# Tuning an antibody Fv against a DUF503 domain-containing protein

The target, a DUF503 domain-containing protein from Proteinivoraceae: MKILYIELTIHIFECDNLKRKRNIANSMAAKLKNKFNVSVAQKHDKLLNSFILGLAMVSTEYKLLIKHKEIILNFLEQLEYPIEIVEIHSEII

The starting Fv, numbered sequentially along each chain: VH: EVQLLESGGRLVQPGGSLTLSCAASGFTFSRYVMSWLRQAPGKGLEWVSGINSDGDYTYYAASVKGRFTISRDNSKNTLYLQMNSLTADDTAVYYCAKNSLTISLRYSDQYWGQGTLVTVSS VL: DIQMTQSPSTLSASVGDRVNITCRASQSVSLFLAWYQQKPGKAPKFLMYKKFPPHTGVPSRFSGSGSGTEFTLTISSLQPDDFATYYCQHDDDLLWTFGQGTKVEIK

All structures and binding effects here are computed predictions, not experimental measurements.

## Round 1: L:L31F and L:D92S

L:L31F and L:D92S together rank better than the start and become the incumbent. (H: and L: mark the binder's heavy and light chains; target residues have no prefix.)

In CDR-L1, leucine packs on the strand residues I85 and I88, while phenylalanine also reaches L73 and E77 on the neighboring helix. In CDR-L3, serine only grazes I66 but removes a negative charge near E70. Fuller packing and less repulsion could both contribute.

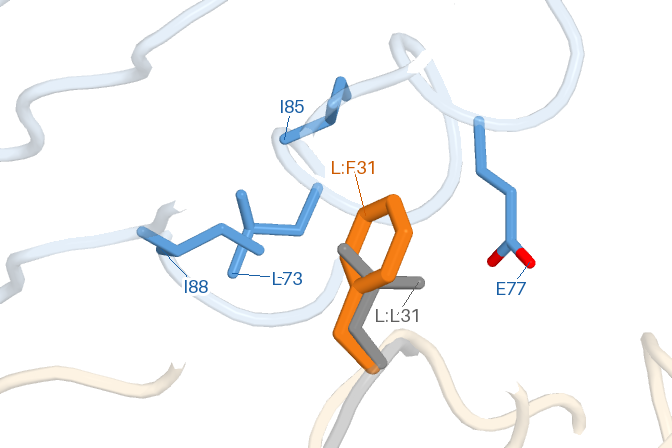
L:L31F beside L73, E77, I85 and I88, with the old side chain gray, the new one orange and target residues blue. Dashes in these pictures mark polar contacts in a single prediction; the text counts only contacts that most of the models share.

## Round 2: H:S104R and L:S28D

Combining H:S104R with L:S28D is computed to be unfavorable. Arginine in CDR-H3 adds a salt bridge to E87, but its neighbors suffer: H:I103 stops packing on I88, and H:L105 loses its backbone hydrogen bond to V86. Aspartate in CDR-L1 drops serine's hydrogen bond to N74. These losses seem to outweigh the new charge pair.

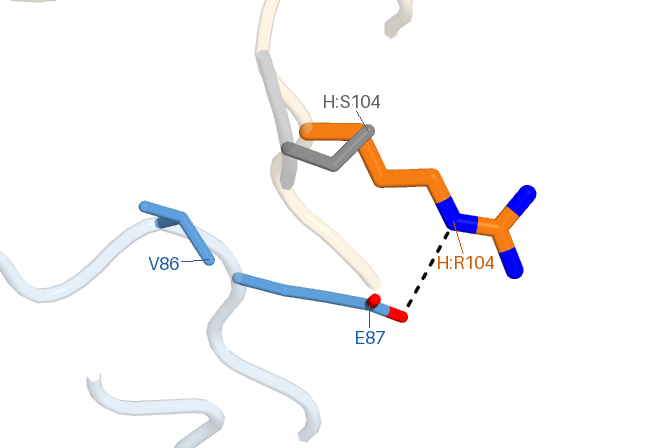
H:S104R with V86 and E87.

## Round 3: L:S28T and L:S92R

With L:S28T and L:S92R, the design ranks worse. Threonine keeps a hydroxyl but not the hydrogen bond to N74, and arginine packs on I66 without pairing with E70. The missing bond may matter, or the added bulk.

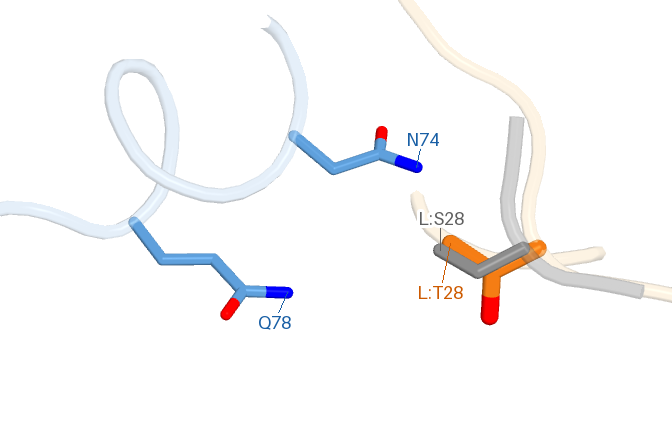
L:S28T with N74 and Q78.

## Round 4: H:S53Y and H:Y57S

The CDR-H2 substitutions H:S53Y and H:Y57S rank worse than the incumbent. Where serine only brushed I92, H:Y53 hydrogen-bonds to K2 and packs on I93. H:S57, however, keeps only Y62 of the old ring's partners, losing K2. CDR-H3 also gives up packing on E87 and the backbone bond to V86, so the cost may extend beyond the altered loop.

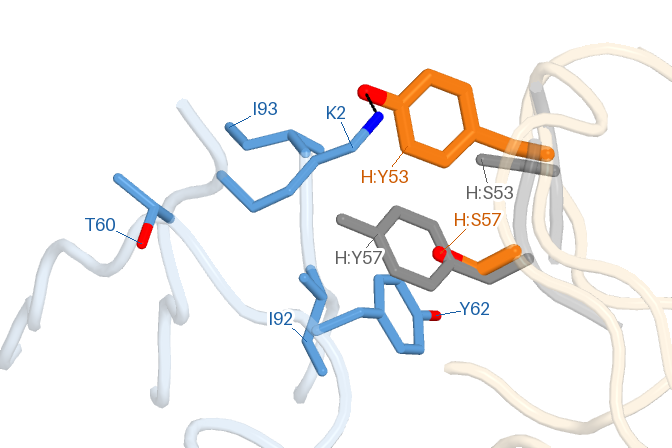
H:Y57S and H:S53Y with K2, Y62, I92 and I93.

## Round 5: H:L105K and L:S30T

H:L105K plus L:S30T leaves the ranking about level, and the incumbent stays. Lysine preserves the packing and backbone bond at V86 while adding a salt bridge to E84. Threonine loses serine's hydrogen bonds to E70 and lies against L73, N74 and E77. Either the effects cancel or neither matters much.

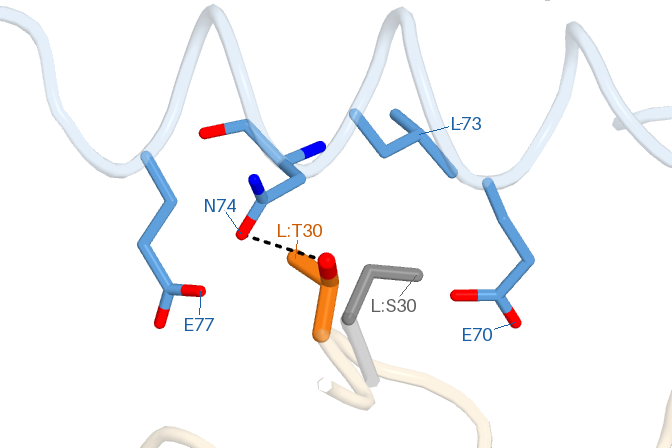
L:S30T with E70, L73, N74 and E77.

## Round 6: H:Y59S and L:S30A

H:Y59S with L:S30A is computed to be roughly neutral and is not kept. Shortening H:Y59 removes its packing on K63. Alanine cannot make serine's side-chain bond to E70, but retains a backbone bond there and packs on L73 and N74. Both the ring and the hydroxyl appear dispensable.

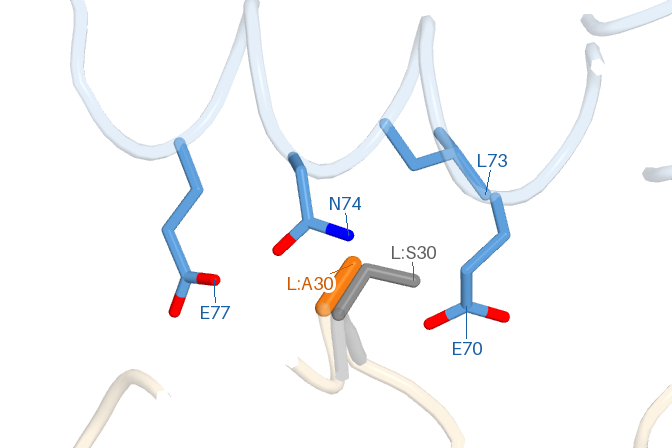
L:S30A with E70, L73, N74 and E77.

## Round 7: L:S30L and L:D93F

The pair L:S30L and L:D93F ranks worse. Leucine loses E70 and L73 and settles on N74 and E77, while the salt bridge from L:K50 to E77 disappears. Phenylalanine in CDR-L3 abandons aspartate's contacts with Y62 and I66 for K69, S90, E91 and I92. Extra hydrophobic surface seems a poor trade for those polar interactions.

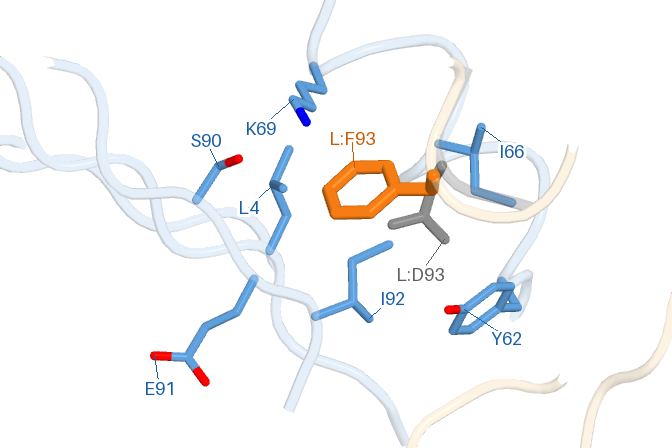
L:D93F with Y62, I66, K69 and S90 to I92.

## Round 8: H:Y107H and L:S30H

Introducing H:Y107H and L:S30H is computed to be unfavorable. Neither residue at H:107 touches the target steadily. L:H30 hydrogen-bonds to E77 instead of E70, and L:K50 again loses its salt bridge. A larger residue at L:30 may compete for E77, though an indirect effect from H:107 remains possible.

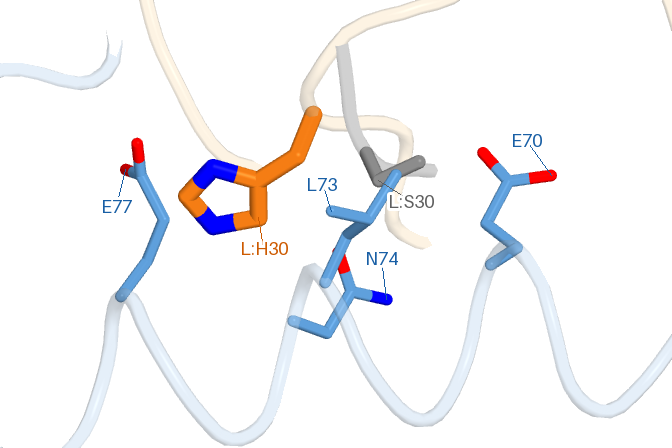
L:S30H with E70, L73, N74 and E77.

## Round 9: H:Y57F and H:L101Q

After H:Y57F and H:L101Q, the design ranks about the same, so the incumbent holds. Phenylalanine packs on K2 and Y62 just as tyrosine does, suggesting the hydroxyl adds little. In CDR-H3, glutamine reproduces leucine's packing on H89 and E91 and its backbone bond to S90. That site apparently accepts a polar side chain.

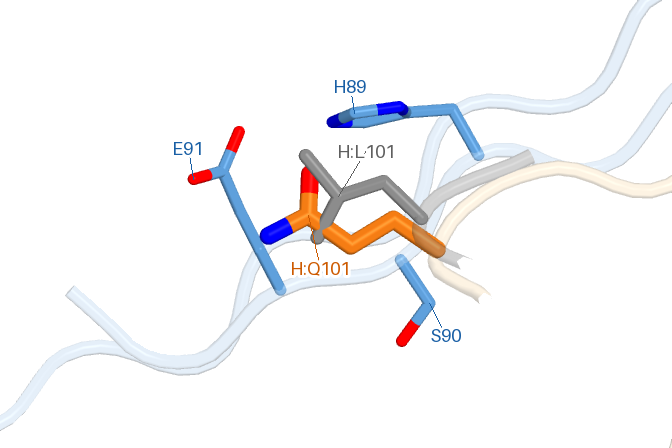
H:L101Q with H89, S90 and E91.

## Round 10: H:S104R and L:F31K

Pairing H:S104R with L:F31K ranks far worse. Both form salt bridges, arginine with E87 and lysine with E77. But lysine loses the ring's contact with L73 and puts a charge against I85 and I88, where shedding water is probably costly. Packing of H:I103 on I88 and L:D93 on Y62 also goes.

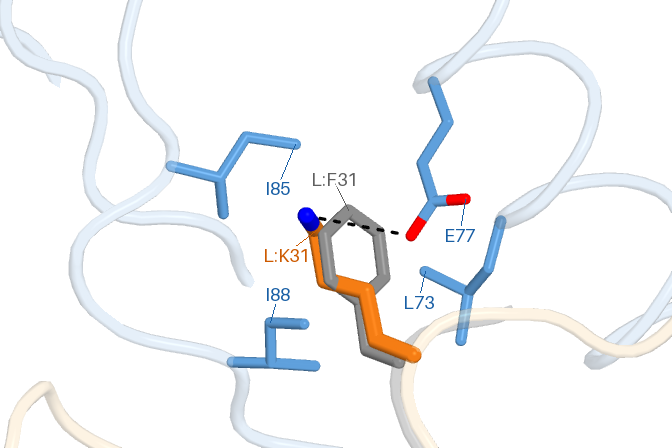
L:F31K with L73, E77, I85 and I88.

## Round 11: H:N52I and H:I103Y

The design carrying H:N52I and H:I103Y ranks worse. In CDR-H2, isoleucine packs on Y62 as asparagine did. Tyrosine at H:103 keeps the backbone bond to I88 but no longer packs on it, and hydrogen bonds from H:T102 to H89 and L:D93 to Y62 vanish. The ring may fit poorly along this strand.

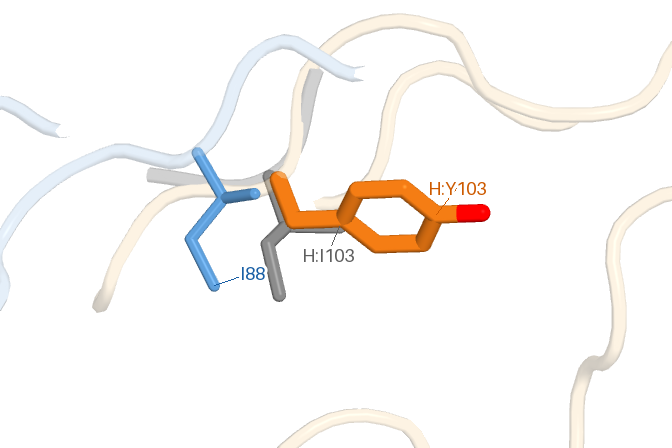
H:I103Y with I88.

## Round 12: H:L101D and L:D93S

H:L101D alongside L:D93S is computed to be unfavorable. Aspartate holds the backbone bond to S90, but exchanges leucine's packing for a negative charge near E91, a likely repulsion. Serine bonds to K69 and lets go of Y62 and I66. H:I103 loses its I88 packing too.

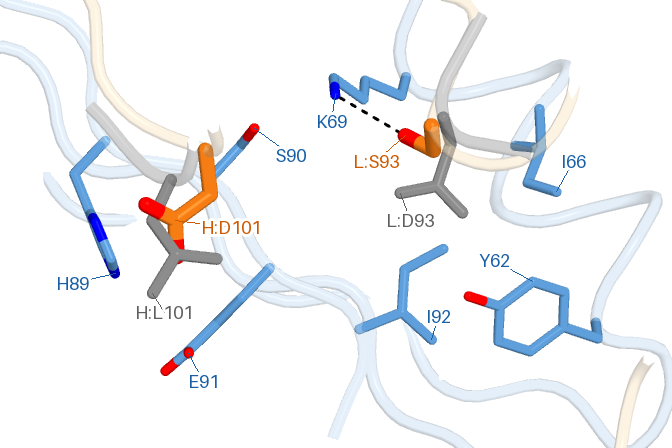
H:L101D and L:D93S with Y62, I66, K69, H89, S90 and E91.

## Round 13: L:S30R and L:D93W

With L:S30R and L:D93W, the Fv ranks far worse. Arginine gains a salt bridge to E77 at the expense of E70 and L73. Tryptophan keeps the contacts with Y62 and I66 and spreads over K69 and S90 to I92. Meanwhile H:Y57 comes off K2 and H:I103 loses its I88 packing, hinting that the added bulk disturbs the heavy chain's fit.

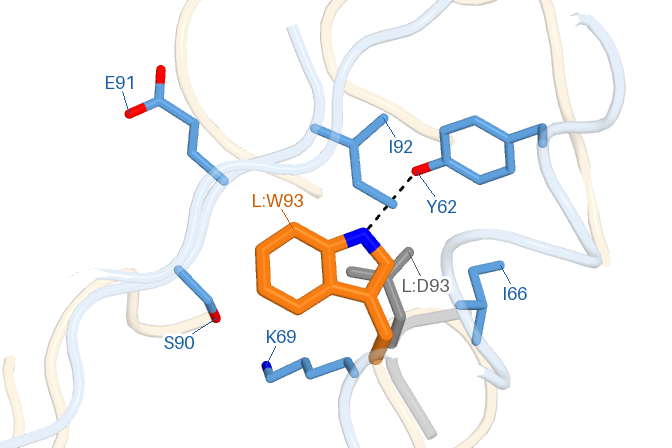
L:D93W with Y62, I66, K69 and S90 to I92.

## Round 14: H:Y57M and L:S30H

H:Y57M combined with L:S30H ranks worse. Methionine packs on Y62 but misses K2. Histidine hydrogen-bonds to N74 and E77 while losing E70 and L73, and H:I103 again stops packing on I88. L:K50 keeps its salt bridge this time, so competition for E77 cannot be the whole story at L:30; leaving E70 and L73 is common to the larger residues.

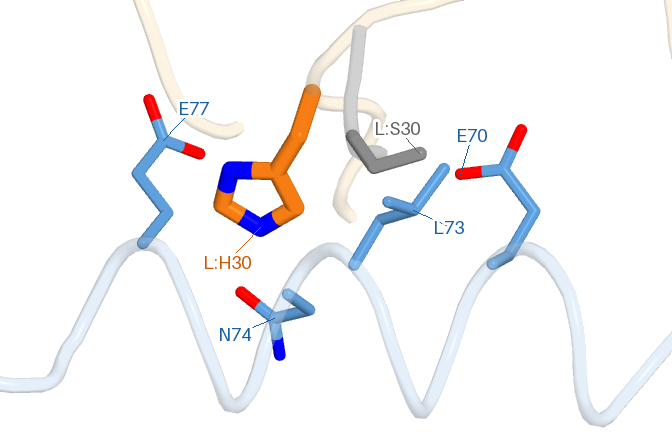
L:S30H with E70, L73, N74 and E77.

## Round 15: L:L33S and L:P53G

L:L33S and L:P53G are computed to be favorable and join the incumbent. Neither position, in CDR-L1 and CDR-L2 respectively, has steady target contact before or after. Nearby, L:F52 gains packing on I88 and L:S28 a backbone bond to N74, though that bond also appears in rounds without a gain. Smaller, more flexible residues may let the loops settle, but the contacts cannot establish this.

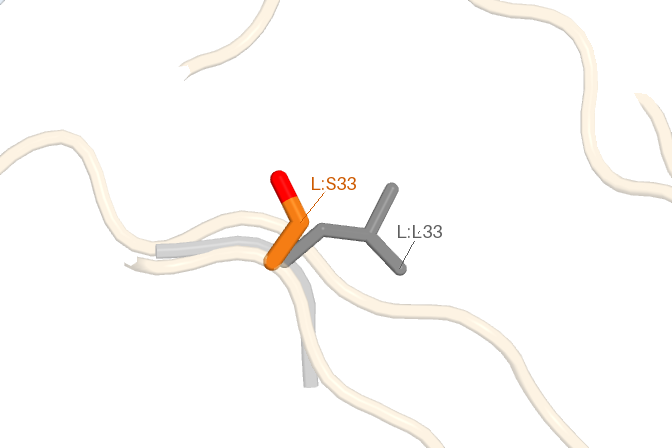
L:L33S, with no target residue close enough to draw.

## Round 16: H:L101N and L:F32W

Adding H:L101N and L:F32W ranks better still, and both are kept. Asparagine retains the backbone bond to S90 and packing on E91, and trades packing on H89 for a hydrogen bond involving the backbone. Tryptophan meets the same K69, L73, I88 and S90 as phenylalanine, perhaps filling the space between helix and strand more fully. L:F52 loses a contact with V86. Either substitution could account for the gain.

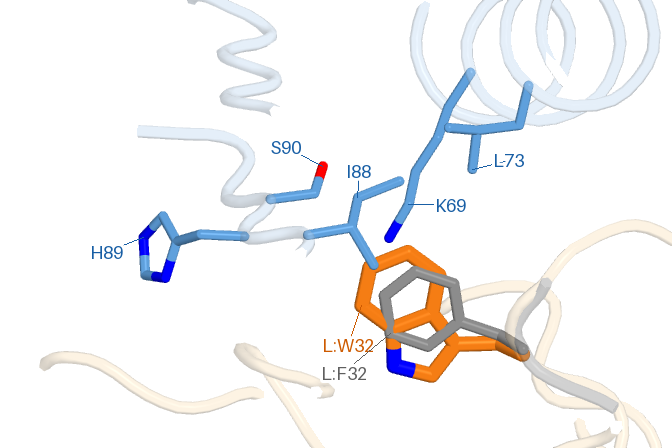
L:F32W with K69, L73, I88, H89 and S90.

## The resulting design

The best design carries L:L31F, L:D92S, L:L33S, L:P53G, H:L101N and L:F32W. It ranks far better than the start, with a confidently predicted interface.

Its sequences: VH: EVQLLESGGRLVQPGGSLTLSCAASGFTFSRYVMSWLRQAPGKGLEWVSGINSDGDYTYYAASVKGRFTISRDNSKNTLYLQMNSLTADDTAVYYCAKNSNTISLRYSDQYWGQGTLVTVSS VL: DIQMTQSPSTLSASVGDRVNITCRASQSVSFWSAWYQQKPGKAPKFLMYKKFGPHTGVPSRFSGSGSGTEFTLTISSLQPDDFATYYCQHDSDLLWTFGQGTKVEIK

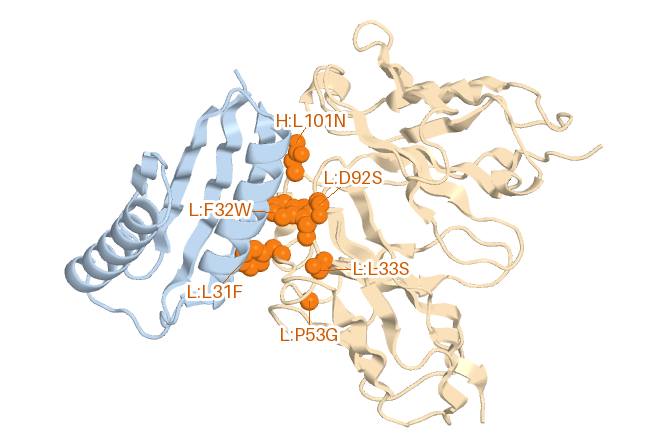
The final complex, with the target pale blue, the binder pale orange and substituted side chains as orange spheres.

## What this target wants

Because substitutions come in pairs, preferences at single positions are inferences. The predictions favor a CDR-H3 that runs along the target's strand, with backbone bonds from H:101, H:103 and H:105 to S90, I88 and V86. An uncharged residue suits H:101, with asparagine in the best design, and isoleucine suits H:103.

They also favor aromatic residues at L:31, L:32 and L:52, covering the hydrophobic patch of L73, I85 and I88. L:30 does best small, close to E70; L:28 as serine, bonded to N74; and L:92 small and neutral. Aspartate at L:93 and a ring at H:57 engage Y62. Around this core, the modelled salt bridges link H:D54 and H:D56 to K2, H:R31 to E91, and L:K50 and L:K51 to E77.

The predictions disfavor bulk at L:30, L:93 and H:103, a charge at L:31, and acids beside E70 or E91. They give no reward for a new salt bridge that comes at the cost of packing on L73 and I88 or of the backbone pairing along the strand.